The starting design is a 72-residue helical minibinder that lays two helices across a helical surface of its target, an ECF-subfamily RNA polymerase sigma-70 factor from Sphingobacteriaceae. All structures and outcomes here come from computation, and none has been measured in an experiment.

Target sequence: MEVVAKNWDNKQLVEHLVEGDQLAFEFVVRQYSGDLLQRAFQWTKDQHQAADLVQDVLLDLWERHSNLQVTASLQGYLYSMLKHRFLRLVSRSNLHEQAMSHLLQRMDQLQSSILDVMAASDLQQTLSAVVDRLPENMRKIFVLRNEDYTLREIAQALGLAEQTVKSYHSELNRRIKEAILAKHPDISHSLLVLIIAKLMEN

Starting binder: SEKFREALKEFLREYLREAAEGYEELIKEAKAAGLSEEAKQAAIRAFEEFMREQFPEPFEEFREEIREEEEE

Modelled complex:
Amino acid sequence: MEVVAKNWDNKQLVEHLVEGDQLAFEFVVRQYSGDLLQRAFQWTKDQHQAADLVQDVLLDLWERHSNLQVTASLQGYLYSMLKHRFLRLVSRSNLHEQAMSHLLQRMDQLQSSILDVMAASDLQQTLSAVVDRLPENMRKIFVLRNEDYTLREIAQALGLAEQTVKSYHSELNRRIKEAILAKHPDISHSLLVLIIAKLMEN
Amino acid sequence: SEKFREALKEFLREYLREAAEGYEELIKEAKAAGLSEEAKQAAIRAFEEFMREQFPEPFEEFREEIREEEEE
């Protein structure tokens, strides 16, 4: 039983990882794989996709260890890598609105350094605050998008012209973007665009 | 080395795949048994501890396999 790495605090563990210490990497795999898999499984609902995501994260960590820039915690850094990979997977697979709905449902469980400036609970609170203050038709559009209806289907369900629903959807995107920026002004612009694109895609 | 990277990829694939299969089965069994959310989380924590305790042997076998192949 290997016990060397379990006396390392988070800063020491990161320092050893940057140096390419195989025992440090071994410790990370052993200690964090379970949490990473649980989150990946909650997002993908598929054991094979979950394992693939976590594998990619751990391989990236190993291959790029000399360039690690962990500013808060290694756990947050790993969750950030995992979320980024999931969002990229969803983007590449012609994202269905169901995949975005699953992301929203799991955001309250995210504590990730991709969202260092925005914890998953903060994102969920921000979205809730925006939704609570929406006019009724905009709120209905948000709800139906989260239930995987297309904008066309939403227009039919609400008795609105499709262009009217597109306009409301664009305004919803703008309000969500502004609310996220107000709470997290230093968020990566690339990440903000990705989040908005995957949450509110037509 | 490239050989090490490919062997590491396969090791991680097998270890993580086995853990992911265990999570899926645990969730199915917990649902079928009607476990409370607290009981489900306790079972998940126990499974995570089991996987952590099993890790050293597969990783040690991986390192031995790579060492033997590099001794040509």

The binder's first helix supplies most of the hydrophobic contact. Its Phe4, Leu8 and Leu12 cover a patch formed by the target's Phe25, Val29, Leu58, Leu59 and Trp62. Further along, the binder's Leu16 sits among the target's Leu37, Ala51, Val54, Gln55 and Leu58, and the binder's Tyr23 and Glu24 reach the target's Gly34 and Gln47, respectively. The second helix follows the more polar stretch of the target from Glu26 to Asp35.

Every change is made to the binder, and each design is compared with the incumbent, the best design so far.

The first design combines Leu16Phe with Arg63Val, and it comes out behind in the prediction. Leu16 fills a largely hydrophobic site, while Arg63 forms a salt bridge with the target's Glu26. Phenylalanine asks for more room, and valine cannot pair with a carboxylate. The model finds no reliable placement for this binder, so we cannot see which change matters.

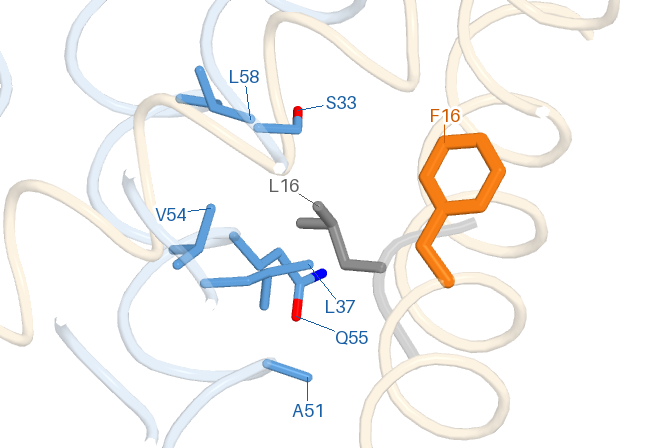
Leu16Phe overlaid on the incumbent's pose near the target's Leu37, Val54 and Leu58, with the old side chain gray, the new one orange and target residues blue. Dashes in these pictures mark polar contacts in a single prediction; the text follows the consensus of the predictions, so the two can differ.

Next comes Tyr23Phe alone, which is less likely to bind, by the model. Tyr23 rests on the target's Gly34 and Leu37 and hydrogen-bonds to the Gly34 backbone. Phenylalanine keeps the ring but lacks the hydroxyl. The complex becomes uncertain, suggesting that this polar tip is useful.

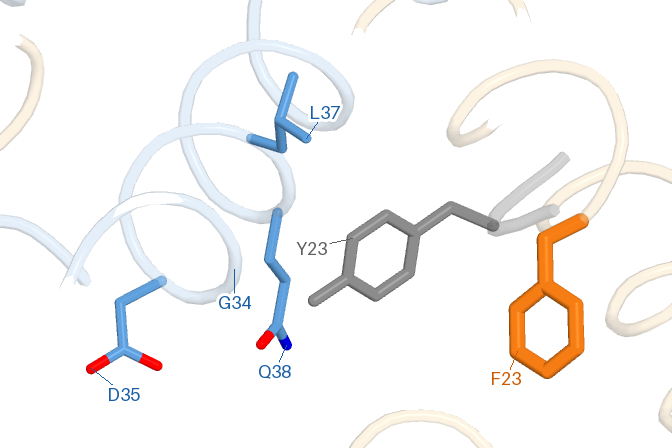
Tyr23Phe overlaid on the incumbent's pose, with the target's Gly34, Asp35, Leu37 and Gln38.

With Leu16Ile and Glu53Val, the design falls behind in the prediction and has no dependable pose. Isoleucine matches leucine in size but branches nearer the backbone, which may suit the site around the target's Val54 less well. The binder's Glu53 has no stable target contact, yet valine is a poorer helix former, so either change could contribute.

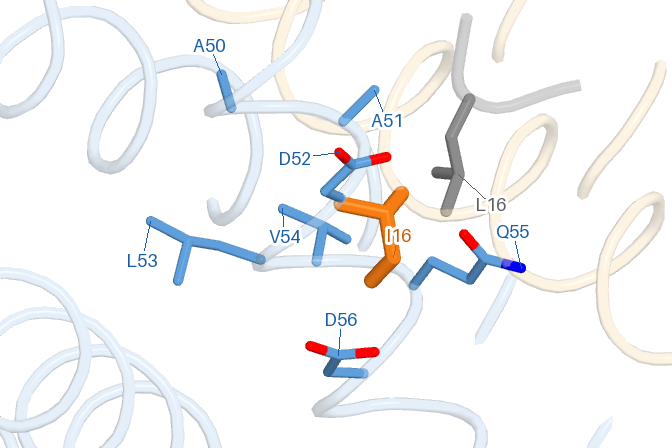
Leu16Ile overlaid on the incumbent's pose, with the target's Ala51, Val54 and Gln55.

Pairing Lys9Leu with Tyr23Phe gives a design the model considers less likely to bind. Lys9 lies against the target's Leu59 and has a hydrogen bond, involving backbone, with the target's Gln55. No trustworthy complex emerges. Since Tyr23Phe already does this alone, we learn little about leucine at position 9.

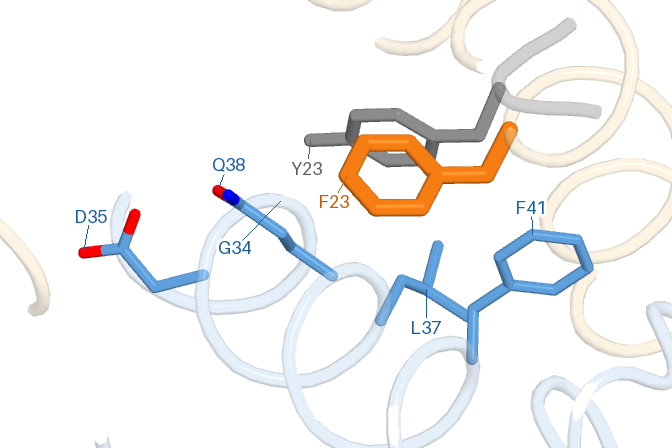
Tyr23Phe overlaid on the incumbent's pose, with the target's Gly34, Leu37, Gln38 and Phe41.

Leu16Val together with Glu48Met comes out behind in the prediction. Valine shortens the side chain in the hydrophobic site, while methionine removes a negative charge lying near the target's Asp35. One change may cost packing and the other relieve repulsion, but without a credible pose we cannot separate them. The starting design remains the incumbent.

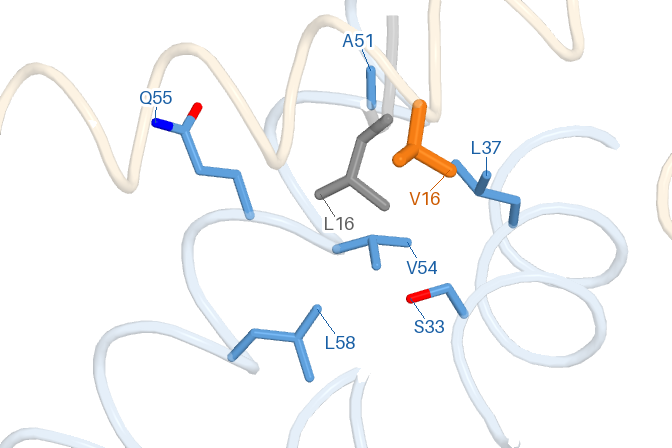
Leu16Val overlaid on the incumbent's pose, with the target's Leu37, Ala51, Val54 and Leu58.

Now take Glu24Ser with Glu48Met: this design is far more likely to bind, by the model. Ser24 does what the glutamate did, touching the target's Phe41 and hydrogen-bonding to its Gln47, with a smaller, uncharged side chain. Met48 keeps the contact with the target's Gly34 and no longer sets like charge beside Asp35. That relief is a plausible benefit, though neither change is tested alone.

The neighbours adjust too. The binder's Tyr23 gives up the target's Gly34, hydrogen bond included, and settles against Gln38 and Phe41, while the binder's Glu21 loses its backbone hydrogen bond with the target's Gln47. Both changes are carried into the new incumbent.

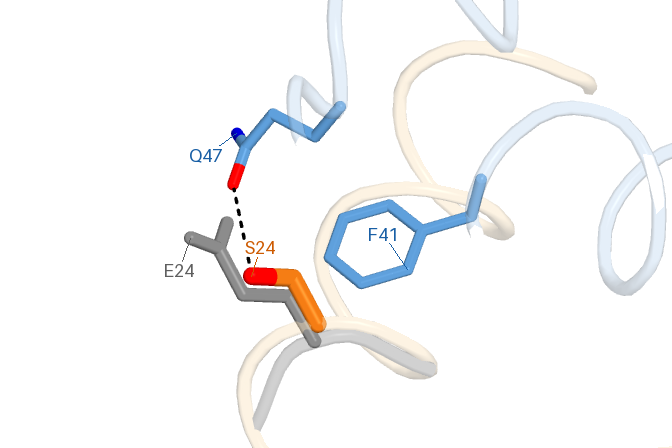
Glu24Ser, with the target's Phe41 and Gln47.

The combination of Ala20Trp and Gln41Asn lands far behind in the prediction. Ala20 sits against the target's Gln47, whereas the binder's Gln41 only grazes the target's Gln38. The binder can no longer be placed with confidence. Crowding by the large indole ring is a reasonable guess, though the asparagine cannot be ruled out.

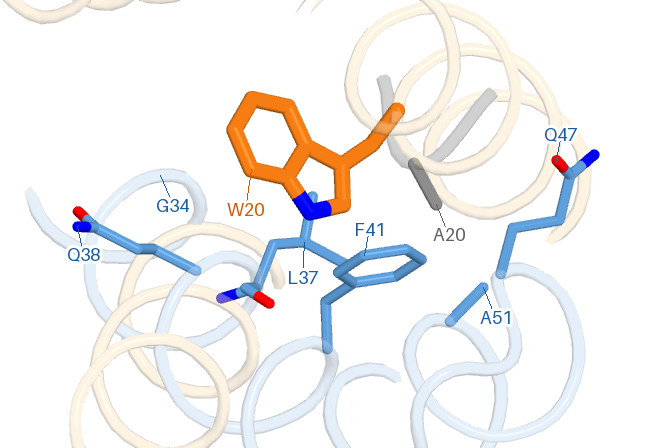
Ala20Trp overlaid on the incumbent's pose, with the target's Leu37, Phe41, Gln47 and Ala51.

Tyr23Phe returns, alone on the new incumbent, and is far less likely to bind, by the model. Again the pose is unresolved. Here Tyr23 leans on the target's Gln38 and Phe41 without the Gly34 hydrogen bond, so that bond cannot be a general explanation. The predictions favor the hydroxyl in both settings, for a reason the contacts do not reveal.

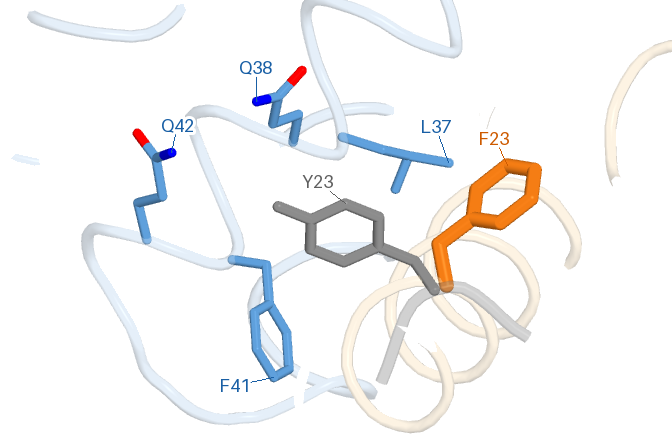
Tyr23Phe overlaid on the incumbent's pose, with the target's Leu37, Gln38, Phe41 and Gln42.

Lys9Gln and Tyr15Leu together put the design far behind in the prediction. Lys9 still meets the target's Gln55 and Leu59, while Tyr15 only brushes its Ser33. The changes remove a charge and an aromatic ring, and no convincing pose remains. Such modest contacts do little to explain so large a drop.

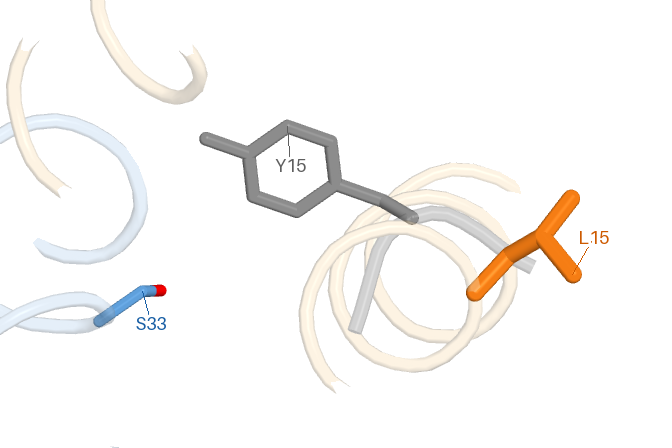
Tyr15Leu overlaid on the incumbent's pose, with the target's Ser33.

A design carrying Phe4Leu and Arg52Glu is, by the model, much less likely to bind. Phe4 lies against the target's Gln22 and Trp62, and Arg52 against its Arg30 and Gln31. Leucine offers the tryptophan less surface, and glutamate reverses a charge facing a helix that also carries acidic residues. Either could matter, and the model offers no firm placement to inspect.

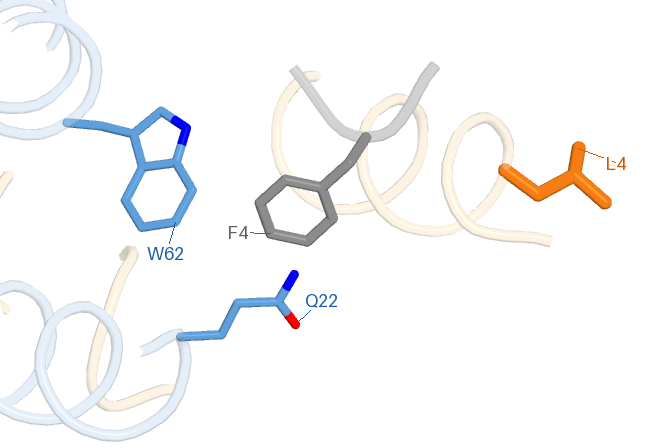
Phe4Leu overlaid on the incumbent's pose, with the target's Gln22 and Trp62.

The single change Met48Lys comes out ahead in the prediction. Where methionine only touches the target's Gly34, lysine keeps that contact, forms a salt bridge with Asp35 and hydrogen-bonds to Gln38. Elsewhere, the binder's Met51 gains contact with the target's Ser33 and Gly34, and the binder's Arg63 pairs with the target's Glu26.

Because only one residue changes, the credit belongs to it. Position 48 has gone from negative to neutral to positive beside an aspartate, and charge complementarity is the natural inference. Lys48 joins the incumbent.

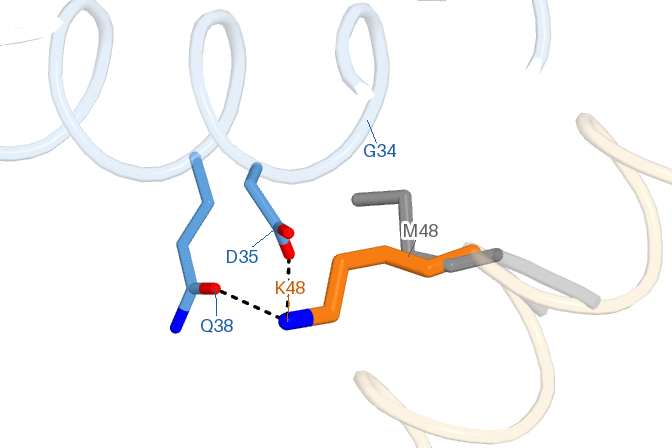
Met48Lys, with the target's Gly34, Asp35 and Gln38.

With Glu37Asp and Phe59Leu, the design is less likely to bind, by the model. Neither acid at binder position 37 holds a target contact, and the binder's Leu59 still touches the target's Glu26. The binder's Tyr15 and Met51 gain the target's Val29 and Leu37, respectively, but its Phe55 loses Val29 and its Pro56 loses Arg30. The smaller leucine may support this part of the second helix less well.

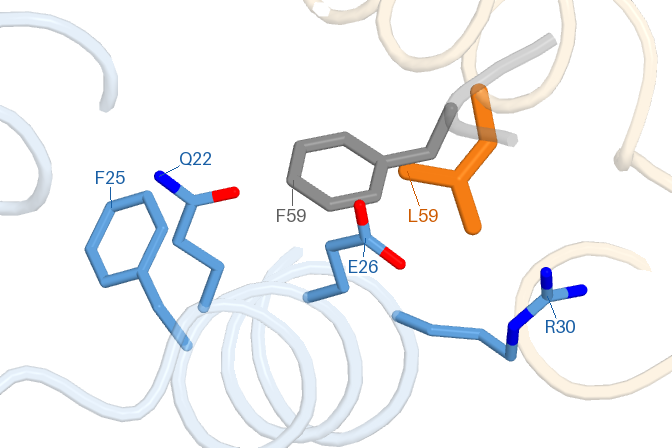
Phe59Leu, with the target's Gln22, Phe25, Glu26 and Arg30.

Arg17Leu plus Pro56Lys finishes far behind in the prediction. Arg17 scarcely reaches the target's Ala51, whereas leucine contacts both His48 and Ala51. The binder's Glu21 and Lys48 also gain packing, though its Leu12 loses the target's Leu58. Lys56, like the proline, lies against the target's Arg30, so it may introduce repulsion, and replacing proline may alter the helix shape. Added contacts do not guarantee a better design.

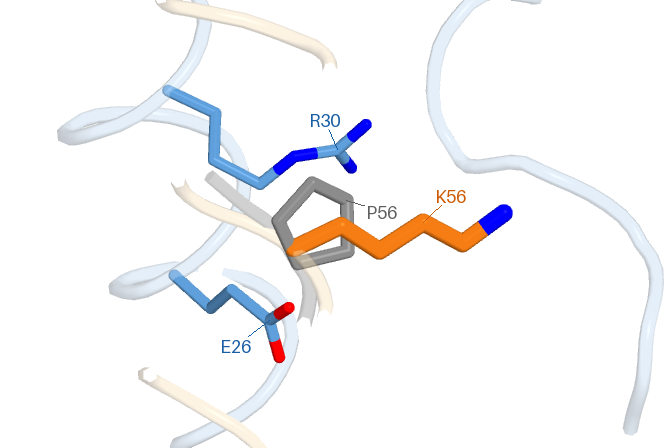
Pro56Lys, with the target's Glu26 and Arg30.

For Ala19His with Ile44Val, the model finds binding far less likely. Before and after, position 19 only skims the target's Leu37, and position 44 its Gln38. Yet the binder shifts on the target, and its Pro56 loses the target's Arg30. These residues may influence how the two binder helices fit together, which their target contacts would not show.

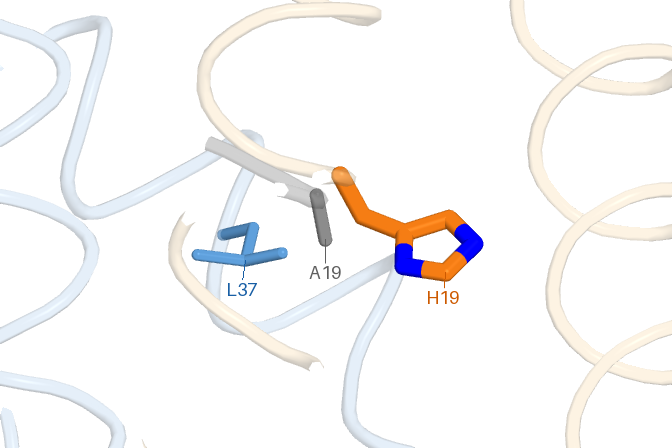
Ala19His, with the target's Leu37.

Leu16Phe is now paired with Glu37Asp, and the design comes out ahead in the prediction. In the incumbent, Leu16 packs against only the target's Val54 and Gln55. Phenylalanine keeps these and also reaches Ser33, Ala51 and Leu58. The binder's Met51 gains the target's Leu37 and its Phe59 gains Phe25, while its Lys9 loses the hydrogen bond with Gln55.

The binder's Asp37 has no lasting target contact, so better filling of the hydrophobic site is the likelier explanation, though it is not isolated. Recall that Leu16Phe came out behind when paired with Arg63Val on the starting design: its value may depend on the surrounding residues. Both changes are kept.

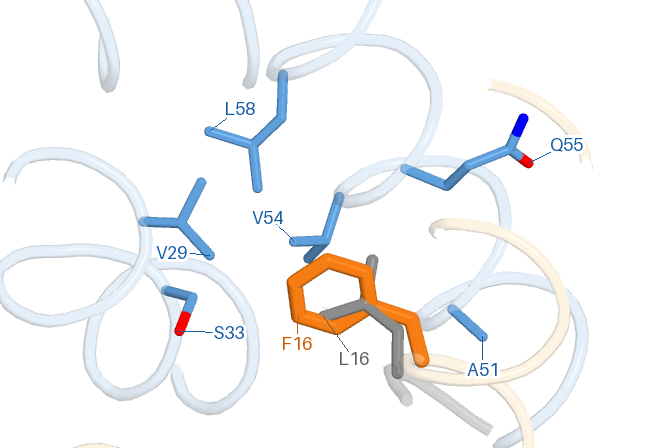
Leu16Phe, with the target's Val29, Ser33, Ala51, Val54, Gln55 and Leu58.

This incumbent is the best design overall. It differs from the start by Leu16Phe, Glu24Ser, Glu37Asp and Glu48Lys, has a confidently modelled interface, and is far more likely to bind, by the model.

Final binder: SEKFREALKEFLREYFREAAEGYSELIKEAKAAGLSDEAKQAAIRAFKEFMREQFPEPFEEFREEIREEEEE

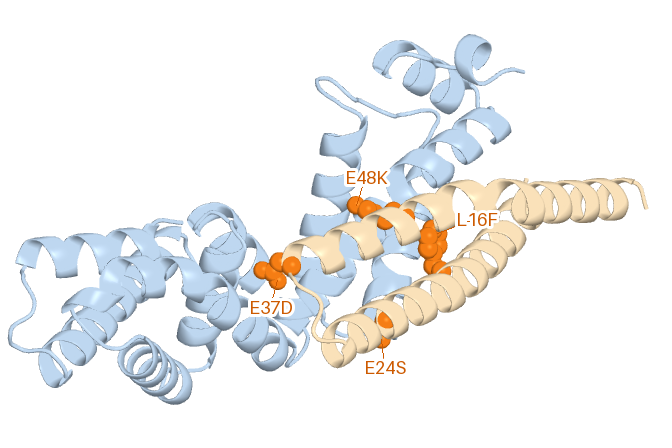
The final complex, with the target pale blue, the binder pale orange and side chains that differ from the start as orange spheres.

For this target, the predictions favor a hydrophobic first helix face, with the binder's Phe4, Leu8 and Leu12 covering the target's Phe25, Leu58, Leu59 and Trp62. They favor a large hydrophobic residue at binder position 16, phenylalanine in the final setting, against the target's Ala51, Val54 and Leu58. Around the target's Phe41 and Gln47, the preferred binder has a small Ala20, a tyrosine at 23 and a small hydrogen-bonding Ser24. On the second helix, a positive side chain at 48 complements the target's Asp35, while the binder's Met51, Phe55, Pro56 and Phe59 pack along the target from Phe25 to Leu37.

The clearest things to avoid, by the model, are removing the Tyr23 hydroxyl and leaving the target's Asp35 without a positive partner. Paired changes also suggest, less firmly, avoiding branching near the backbone at binder position 16, bulk at 19 or 20, smaller replacements for the binder's Phe4 or Phe59, and lysine at 56 beside the target's Arg30.